The starting design was an 85-residue minibinder set against a Halobacterial output domain-containing protein from Haloarchaeobius, possibly a single domain of it.

Target sequence: MAVGTSSGRHAHLSAREVETVPADVTALRHVDQLDDEAFDQFRGLVDGDTVNVQPAEEAPFEDGEVIVHTAYYRVTLR

Starting binder sequence: PVVRVVAADHEFALRVFRRDRDGRRRELDDLTVERTGPNRFRATLADGHEVEAEVPLSLLAANGAYSNLVEDEDGNIYSFRFERV

This is the structural model for those sequences.
Amino acid sequence: MAVGTSSGRHAHLSAREVETVPADVTALRHVDQLDDEAFDQFRGLVDGDTVNVQPAEEAPFEDGEVIVHTAYYRVTLR
Amino acid sequence: PVVRVVAADHEFALRVFRRDRDGRRRELDDLTVERTGPNRFRATLADGHEVEAEVPLSLLAANGAYSNLVEDEDGNIYSFRFERV
Repeated sequence: MAVGTSSGRHAHLSAREVETVPADVTALRHVDQLDDEAFDQFRGLVDGDTVNVQPAEEAPFEDGEVIVHTAYYRVTLR
Repeated sequence: PVVRVVAADHEFALRVFRRDRDGRRRELDDLTVERTGPNRFRATLADGHEVEAEVPLSLLAANGAYSNLVEDEDGNIYSFRFERV
């Protein structure tokens, strides 16, 4: 069992297409830079799905990150 | 290898990557890249395999970055990555 505090919080990932990279972007990655887990999640995000990640700290994206893939997708972590 | 592309008075690096079916990612470095149109590029791999991609130069110039993906029939995914130099 974990010693100390273990986060049980969930994060909900979603993405929306944007026309340009926002000035407040936290990170920009090209889709080829995503590992398998992130890539699989991203494919679902592009289809409009919400992805639940637990614990939230293990989410493979940063809130406000933009992924470049034919278009620009801003990822939101809630 | 890096291929240099000029658009809107800016220079961009084009690199080509492959993600195979098991998720392994690597940059392809033994290839020839040809610009086949204003917005179109063709990469020819060492074995003669060709992949083509388009890049909207206005988006590339405005954002300093762009990627296009092409999937082949075996499930390999090729990424044409454009980044400002």

The binder's strand 7, which included Ala65 through Leu69, ran along the target's Val68 to Tyr72 and was held there by backbone hydrogen bonds. At one side, Leu59 and Asn63 from the binder's helix met target Tyr72. At the other, binder strands 2, 3 and 8 faced the target's His30 to Phe39, with Arg81 forming a salt bridge to target Asp32.

All structures and outcomes here were computed, so each verdict reflects a prediction and no laboratory measurement. Each design was made from, and compared with, the best one so far, called the template.

The first design carried R25N/S67A. Binder Arg25 had lain against target Leu34 and Asp35 and hydrogen-bonded to the backbone of Gln33 and Leu34. Binder Ser67 had bonded to target His30, touched Val68 and paired with the Thr70 backbone. With R25N/S67A in place, predicted binding was weaker than for the template. Asn25 bonded only to the target's Asp32 backbone, while Ala67 kept the strand pairing but lost His30 and Val68. Either the shorter reach at 25 or the missing hydroxyl at 67 could have been responsible.

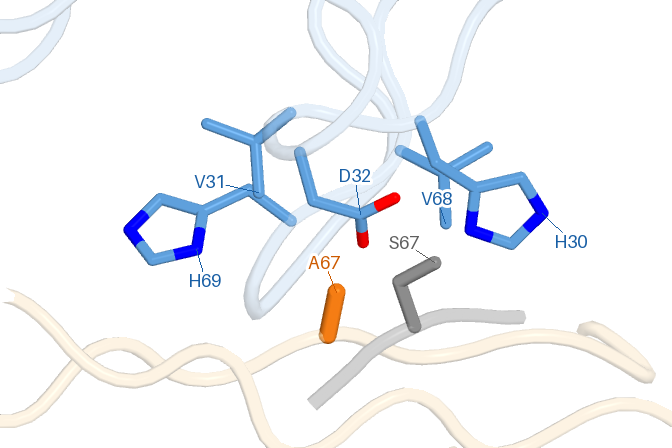
S67A near target His30, Val68 and His69, with the old side chain in gray, the new one in orange and target residues in blue. Only one of the repeated predictions is pictured each time, with dashes for its possible hydrogen bonds; a bond that most other predictions lack is treated as absent in the text.

N68D changed a strand 7 residue that only grazed target Thr70. Given N68D, the design was expected to surpass the template in binding, and it became the new template. Asp68 still barely reached Thr70, and binder Ser67 stopped resting against target His30. The substitution added a negative charge with almost no change in shape, but the contacts did not explain the gain.

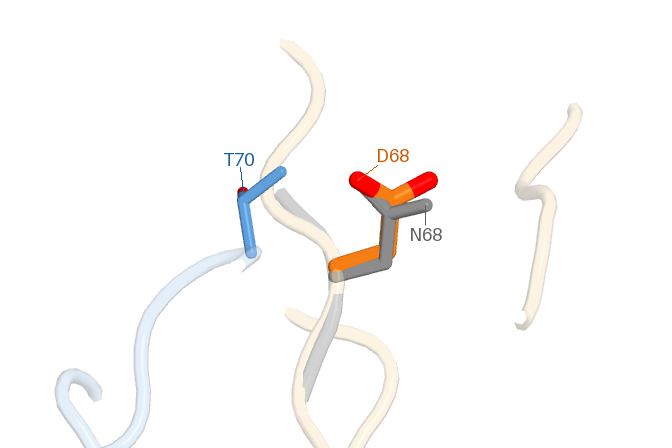
N68D beside target Thr70.

R25G/R81E replaced two arginines. In this template, binder Arg25 bonded to the backbone of target Asp32 and Leu34, while Arg81 lay against His30 and Gln33 and formed its salt bridge with Asp32. R25G/R81E was predicted to render the binder far less potent, and no reliable pose emerged. Glycine had no side chain to reach the target, and glutamate would have set a negative charge beside Asp32. Both were plausible causes.

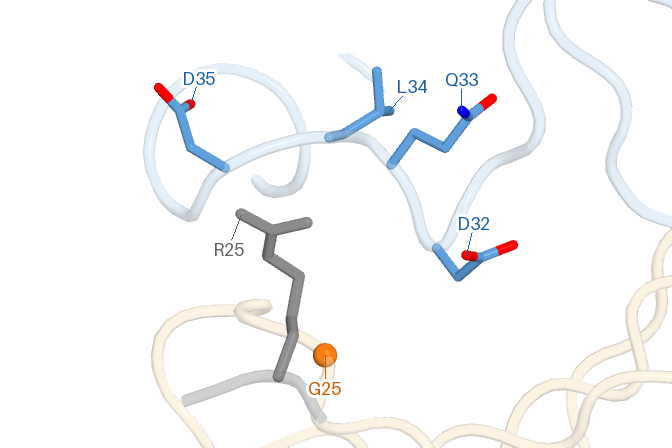
R25G laid onto the earlier design's pose, near target Asp32, Gln33, Leu34 and Asp35.

L14V/R81S combined a substitution at Leu14, a strand 2 residue without steady target contact, with another at Arg81, the partner of target Asp32. Computed binding after L14V/R81S was far weaker, and the binder could not be placed with confidence. Serine was too short and lacked the charge to replace the salt bridge, although an effect of Val14 on the binder's fold could not be excluded.

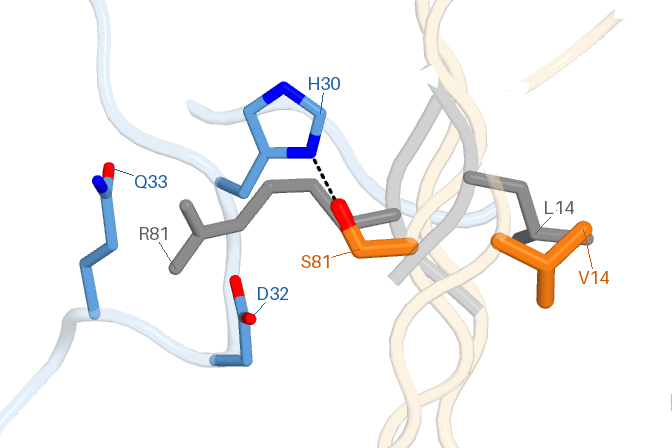
R81S and L14V, shown with target His30, Asp32 and Gln33.

L59F/L69K altered two leucines, Leu59 against target Tyr72 and Leu69 against target Val31 and His69. The binder bearing L59F/L69K was predicted to stick far worse than the template, and its position on the target was uncertain. Lysine may have brought a charge into a largely nonpolar patch, or phenylalanine may have crowded Tyr72. Neither was tried alone.

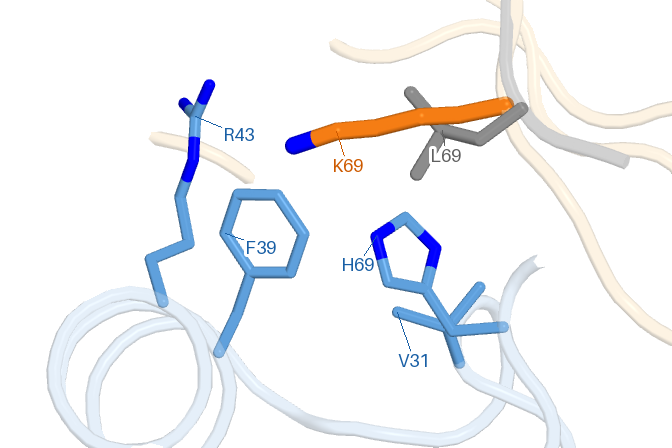
L69K laid onto the earlier design's pose, near target Val31, Phe39, Arg43 and His69.

A65V enlarged a residue that had met the target through a backbone hydrogen bond to Tyr72. Per the model, binding after A65V stayed about level, and the template was kept. Val65 retained that bond and reached target Leu28 and His30, while binder Glu83 gained a hydrogen bond to His30. There seemed to be room for a small branched side chain, though filling it brought no clear benefit.

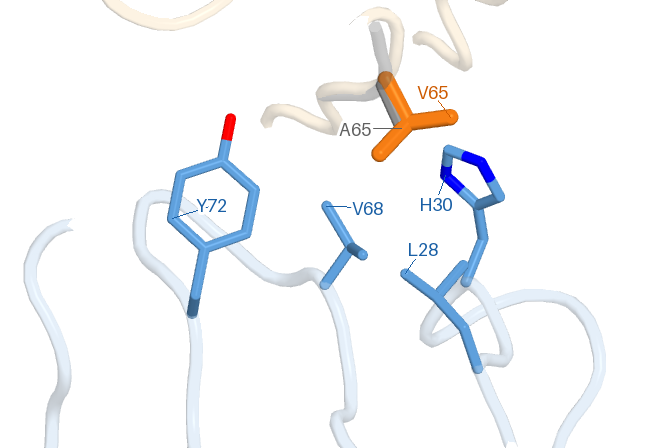
A65V among target Leu28, His30, Val68 and Tyr72.

S79V changed a strand 8 serine that rested against target Asp32. With S79V in place, predicted binding was far weaker than for the template, and no dependable pose was found. Valine was bulkier and had no hydroxyl, so it probably crowded the aspartate or screened it from water without offering a polar partner.

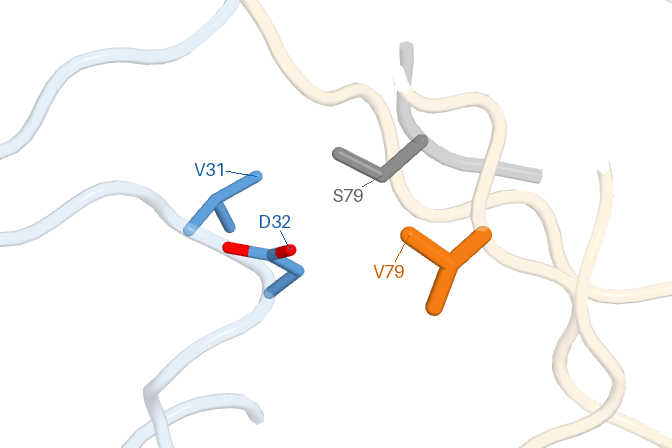
S79V beside target Val31 and Asp32.

R25H returned to the arginine that stretched along target Leu34 and Asp35 and bonded to the Asp32 and Leu34 backbone. Given R25H, the design was expected to fall short of the template. His25 contacted only Asp32, and the binder's Arg19 and Asn63 lost their bonds to the backbone of target Val31 and Val21, respectively. Like asparagine earlier, histidine apparently lacked the reach of arginine, and it would also have been mostly uncharged beside this acidic stretch.

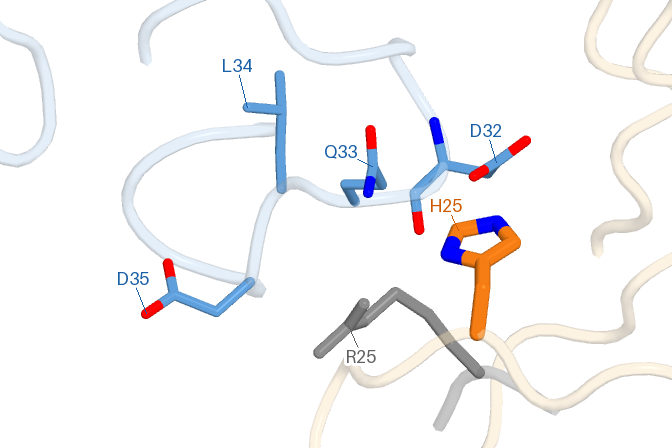
R25H near target Asp32, Gln33, Leu34 and Asp35.

V6T/A65V paired a substitution at Val6, in strand 1 and without steady target contact, with the earlier one at Ala65, whose backbone bonded to target Tyr72. V6T/A65V was predicted to render the binder more potent, and both substitutions were carried forward. Val65 lay against target His30, binder Glu83 again bonded to that histidine, and Thr6 made no steady contact. Since A65V alone had been neutral on the same template, the difference pointed to Thr6, by itself or together with Val65. The contacts did not show how it helped.

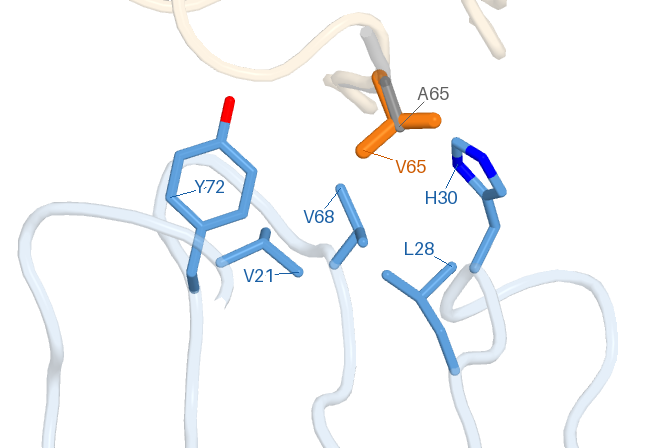
A65V near target Val21, Leu28, His30, Val68 and Tyr72.

E83D shortened the glutamate that now both touched and hydrogen-bonded to target His30. Modelled binding after E83D was far weaker. Asp83 kept both interactions, but binder Leu59 and Asn63 lost hydrogen bonds to target Tyr72, and Arg25 came away from target Leu34. Holding His30 with a shorter side chain may have shifted the binder enough to loosen both ends of the interface.

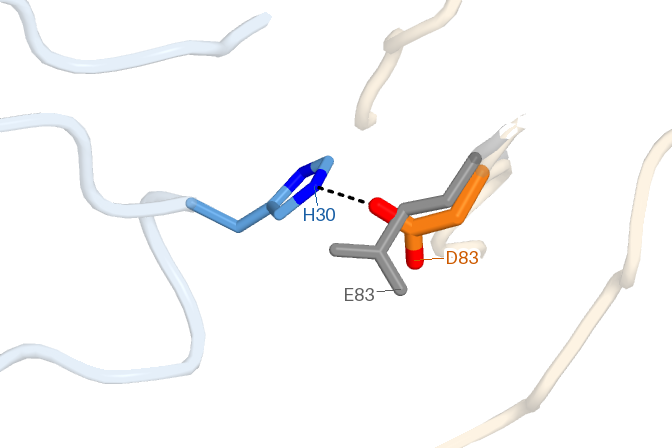
E83D beside target His30.

V16I added a carbon to a strand 2 residue with no steady target contact. The binder bearing V16I was predicted to stick worse than the template. Ile16 also stayed clear of the target, and the only change at the interface was a new hydrogen bond from binder Ser79 to target Asp32. That did not account for the decline, which may have arisen in the binder's own packing.

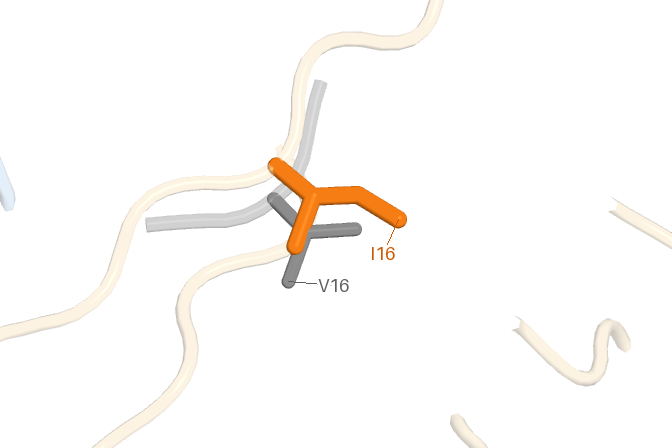
V16I, with no target residue close enough to be drawn.

Y66V/R81S replaced Tyr66, which lay against target Thr70 and bonded to its backbone, along with Arg81, the salt-bridge partner of target Asp32. Per the model, binding after Y66V/R81S moved sharply downward, leaving no trustworthy pose. Every design lacking Arg81 had now lost its pose, which suggested that the salt bridge mattered. Each had carried another substitution, however, and here the loss of the tyrosine might have been enough.

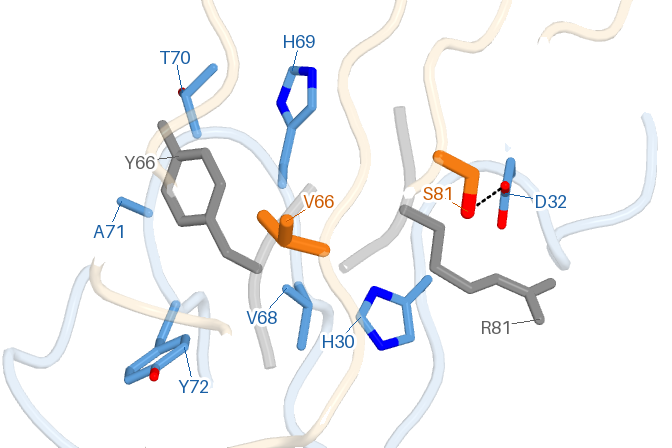
Y66V and R81S, with target residues including His30, Asp32, Thr70 and Tyr72.

R19Y changed the strand 2 arginine that bonded to the backbone of target Val31 and Leu34 and lay against Phe39. With R19Y in place, predicted binding was far weaker than for the template, and the binder found no convincing placement. Tyrosine might have suited Phe39, but its rigid, neutral ring probably could not reproduce the way a flexible arginine donated hydrogen bonds to backbone carbonyls.

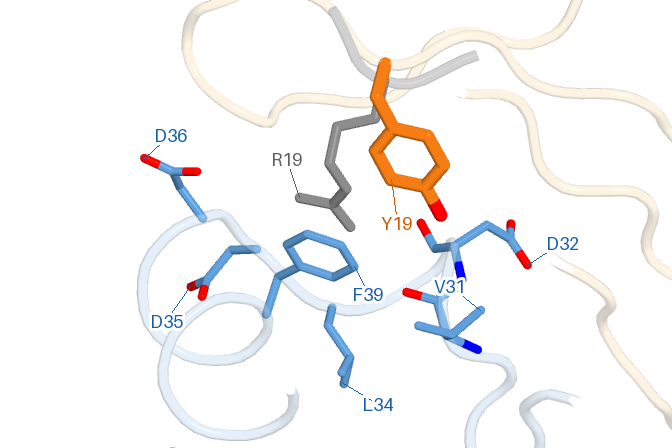
R19Y laid onto the earlier design's pose, near target Val31, Leu34, Asp36 and Phe39.

S67V altered the serine in the middle of the paired strand, which bonded to target His30, touched Val68 and paired with the Thr70 backbone. Given S67V, the design was expected to fall far short of the template, and its pose was unresolved. Alanine had also removed the hydroxyl, yet that design had kept a pose. Valine's added bulk was therefore a likely problem, perhaps holding the two backbones apart.

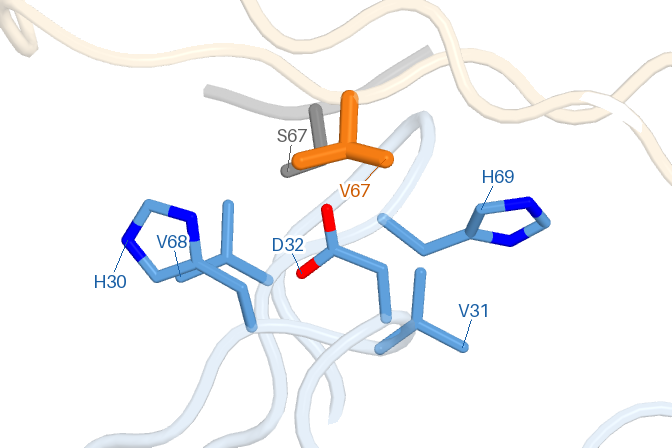
S67V near target His30, Val31, Val68 and His69.

N63I replaced the helix residue that nestled among target Thr20, Val21 and Tyr72, hydrogen-bonding to Tyr72 and to the Val21 backbone. N63I was predicted to render the binder far less potent. Ile63 contacted only Tyr72, through packing and a backbone bond, and the binder's Arg19, Arg25 and Leu59 also lost interactions. The asparagine amide had apparently tied two target loops to the binder in a way that a hydrocarbon side chain could not.

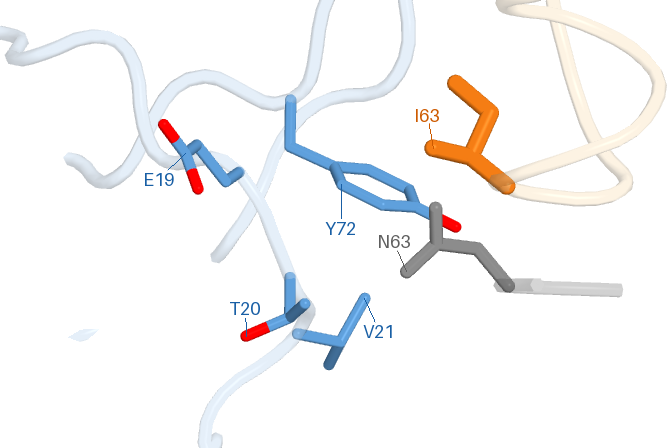
N63I near target Glu19, Thr20, Val21 and Tyr72.

Y66T changed only the tyrosine that lay against target Thr70 and bonded to its backbone. Computed binding after Y66T was far weaker. Thr66 sat instead against target Val31 and His69 and paired with the His69 backbone, while binder Asn63 lost its bonds to target Val21 and Tyr72. The strand seemed to have slipped along the target, suggesting that the large aromatic side chain had helped keep it in register.

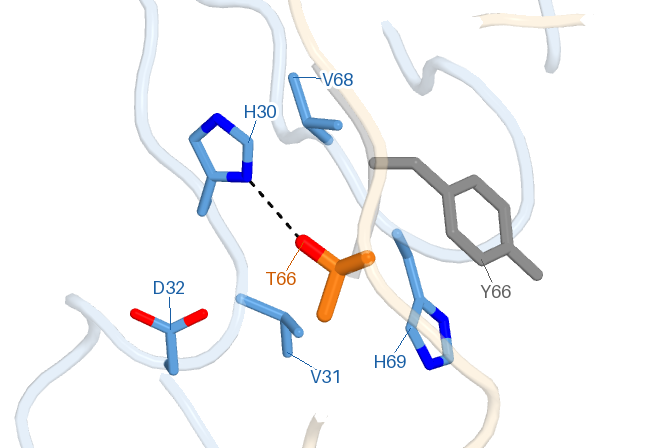
Y66T with the old binder laid onto the new pose, near target His30, Val31, Val68 and His69.

P56D changed a loop proline that had no steady contact with the target. The binder bearing P56D was predicted to stick better than the template, and it became the new template. Asp56 made no steady contact either, but binder Asp68 settled against target Thr70, while Tyr66 gave up its bond to the Thr70 backbone. Replacing the rigid proline may have let the nearby helix and strand adjust, although these small shifts did not clearly explain the gain.

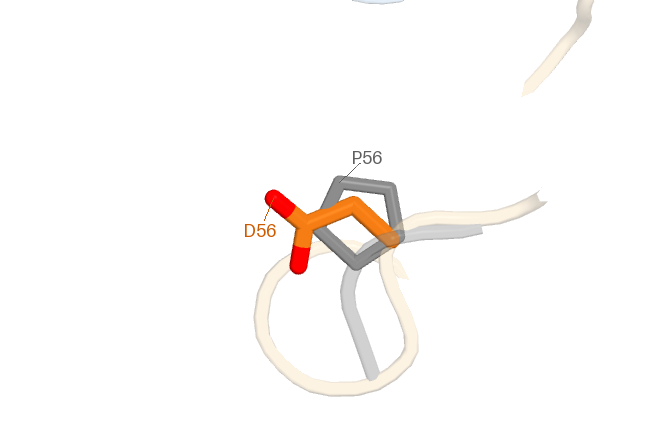
P56D, with no target residue close enough to be drawn.

V65W put the largest side chain where valine had touched target His30 and Val68 and bonded through its backbone to Tyr72. Per the model, binding after V65W fell steeply relative to the template. Trp65 kept those contacts and added target Val21 and Leu28, but binder Asn63 lost its packing against Val21 and its hydrogen bond to Tyr72. A site that accepted alanine or valine was probably overfilled by tryptophan, at its neighbor's expense.

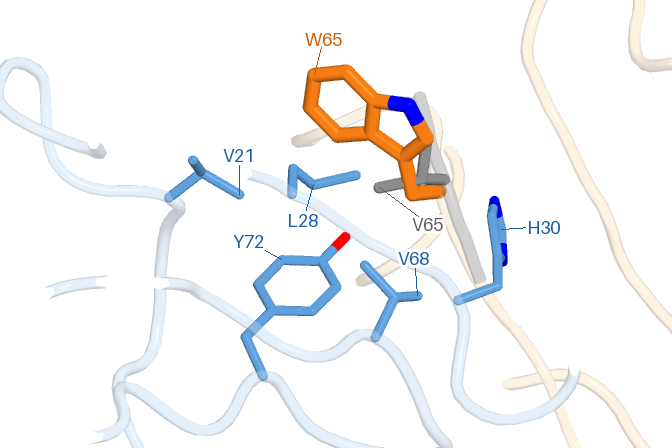
V65W among target Val21, Leu28, His30, Val68 and Tyr72.

F82L changed a strand 8 residue that only brushed target His30. With F82L in place, predicted binding was far weaker than for the template. Leu82 was just as marginal a contact, but binder Ser67 lost its backbone pairing with target His69, while Ser79 gained a bond to target Asp32. Because strand side chains alternate direction, Phe82 probably faced away from the target and supported the sheet that presented Arg81 and Glu83.

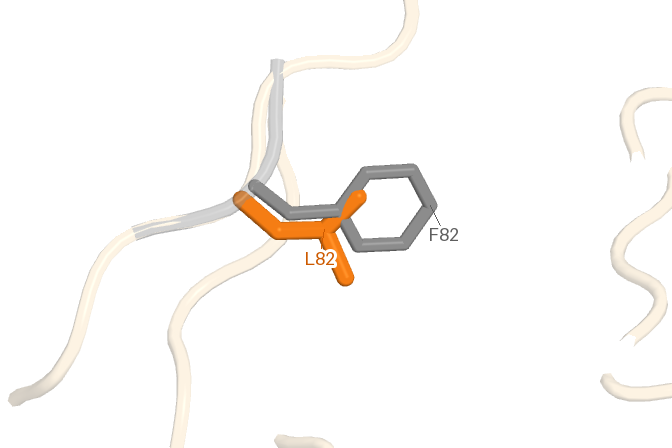
F82L near target His30.

The best design overall carried V6T/P56D/A65V/N68D. It had a confidently modelled interface and was predicted to bind far better than the starting design.

Final binder sequence: PVVRVTAADHEFALRVFRRDRDGRRRELDDLTVERTGPNRFRATLADGHEVEAEVDLSLLAANGVYSDLVEDEDGNIYSFRFERV

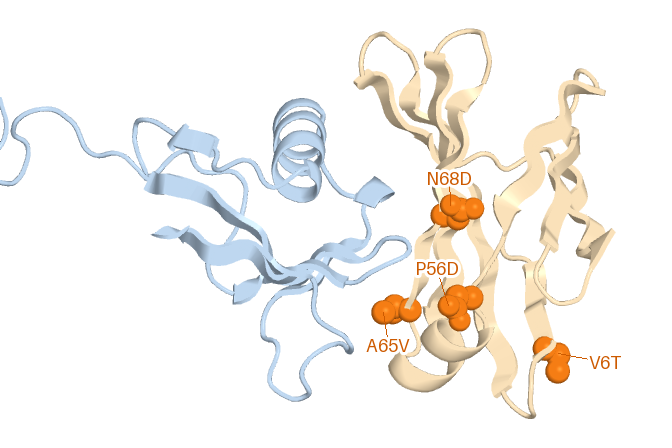
The whole final complex, with the target in pale blue, the binder in pale orange and the side chains that differ from the start as orange spheres.

For this target, the predictions favored a binder strand paired with the backbone from His69 to Tyr72. That strand did best with a small side chain at 65, tyrosine at 66 against target Thr70, and serine at 67 bonded to target His30. Leucine at 69, against target Val31, Phe39 and His69, and leucine at 59, against Tyr72, appeared worth keeping, though they were only changed together. Beside the strand, the predictions favored asparagine at 63, bridging target Val21 and Tyr72.

Around the target's His30 to Phe39, they favored arginines at binder positions 19 and 25 to reach the backbone, a small polar residue at 79 beside Asp32, and the full length of glutamate at 83 for His30. Arginine at 81 was probably needed for the Asp32 salt bridge. Binder Phe17 and Ile77 also lay against this region but were never varied.

The predictions argued against added bulk at 67 or 79, a large ring at 65, and nonpolar replacements for the hydrogen-bonding side chains. Extra contacts alone were a poor guide, and even conservative changes at 16 and 82 were costly. The predicted gains came with polar or acidic substitutions at 6, 56 and 68, at or beyond the rim of the interface, in designs that left its central side chains intact.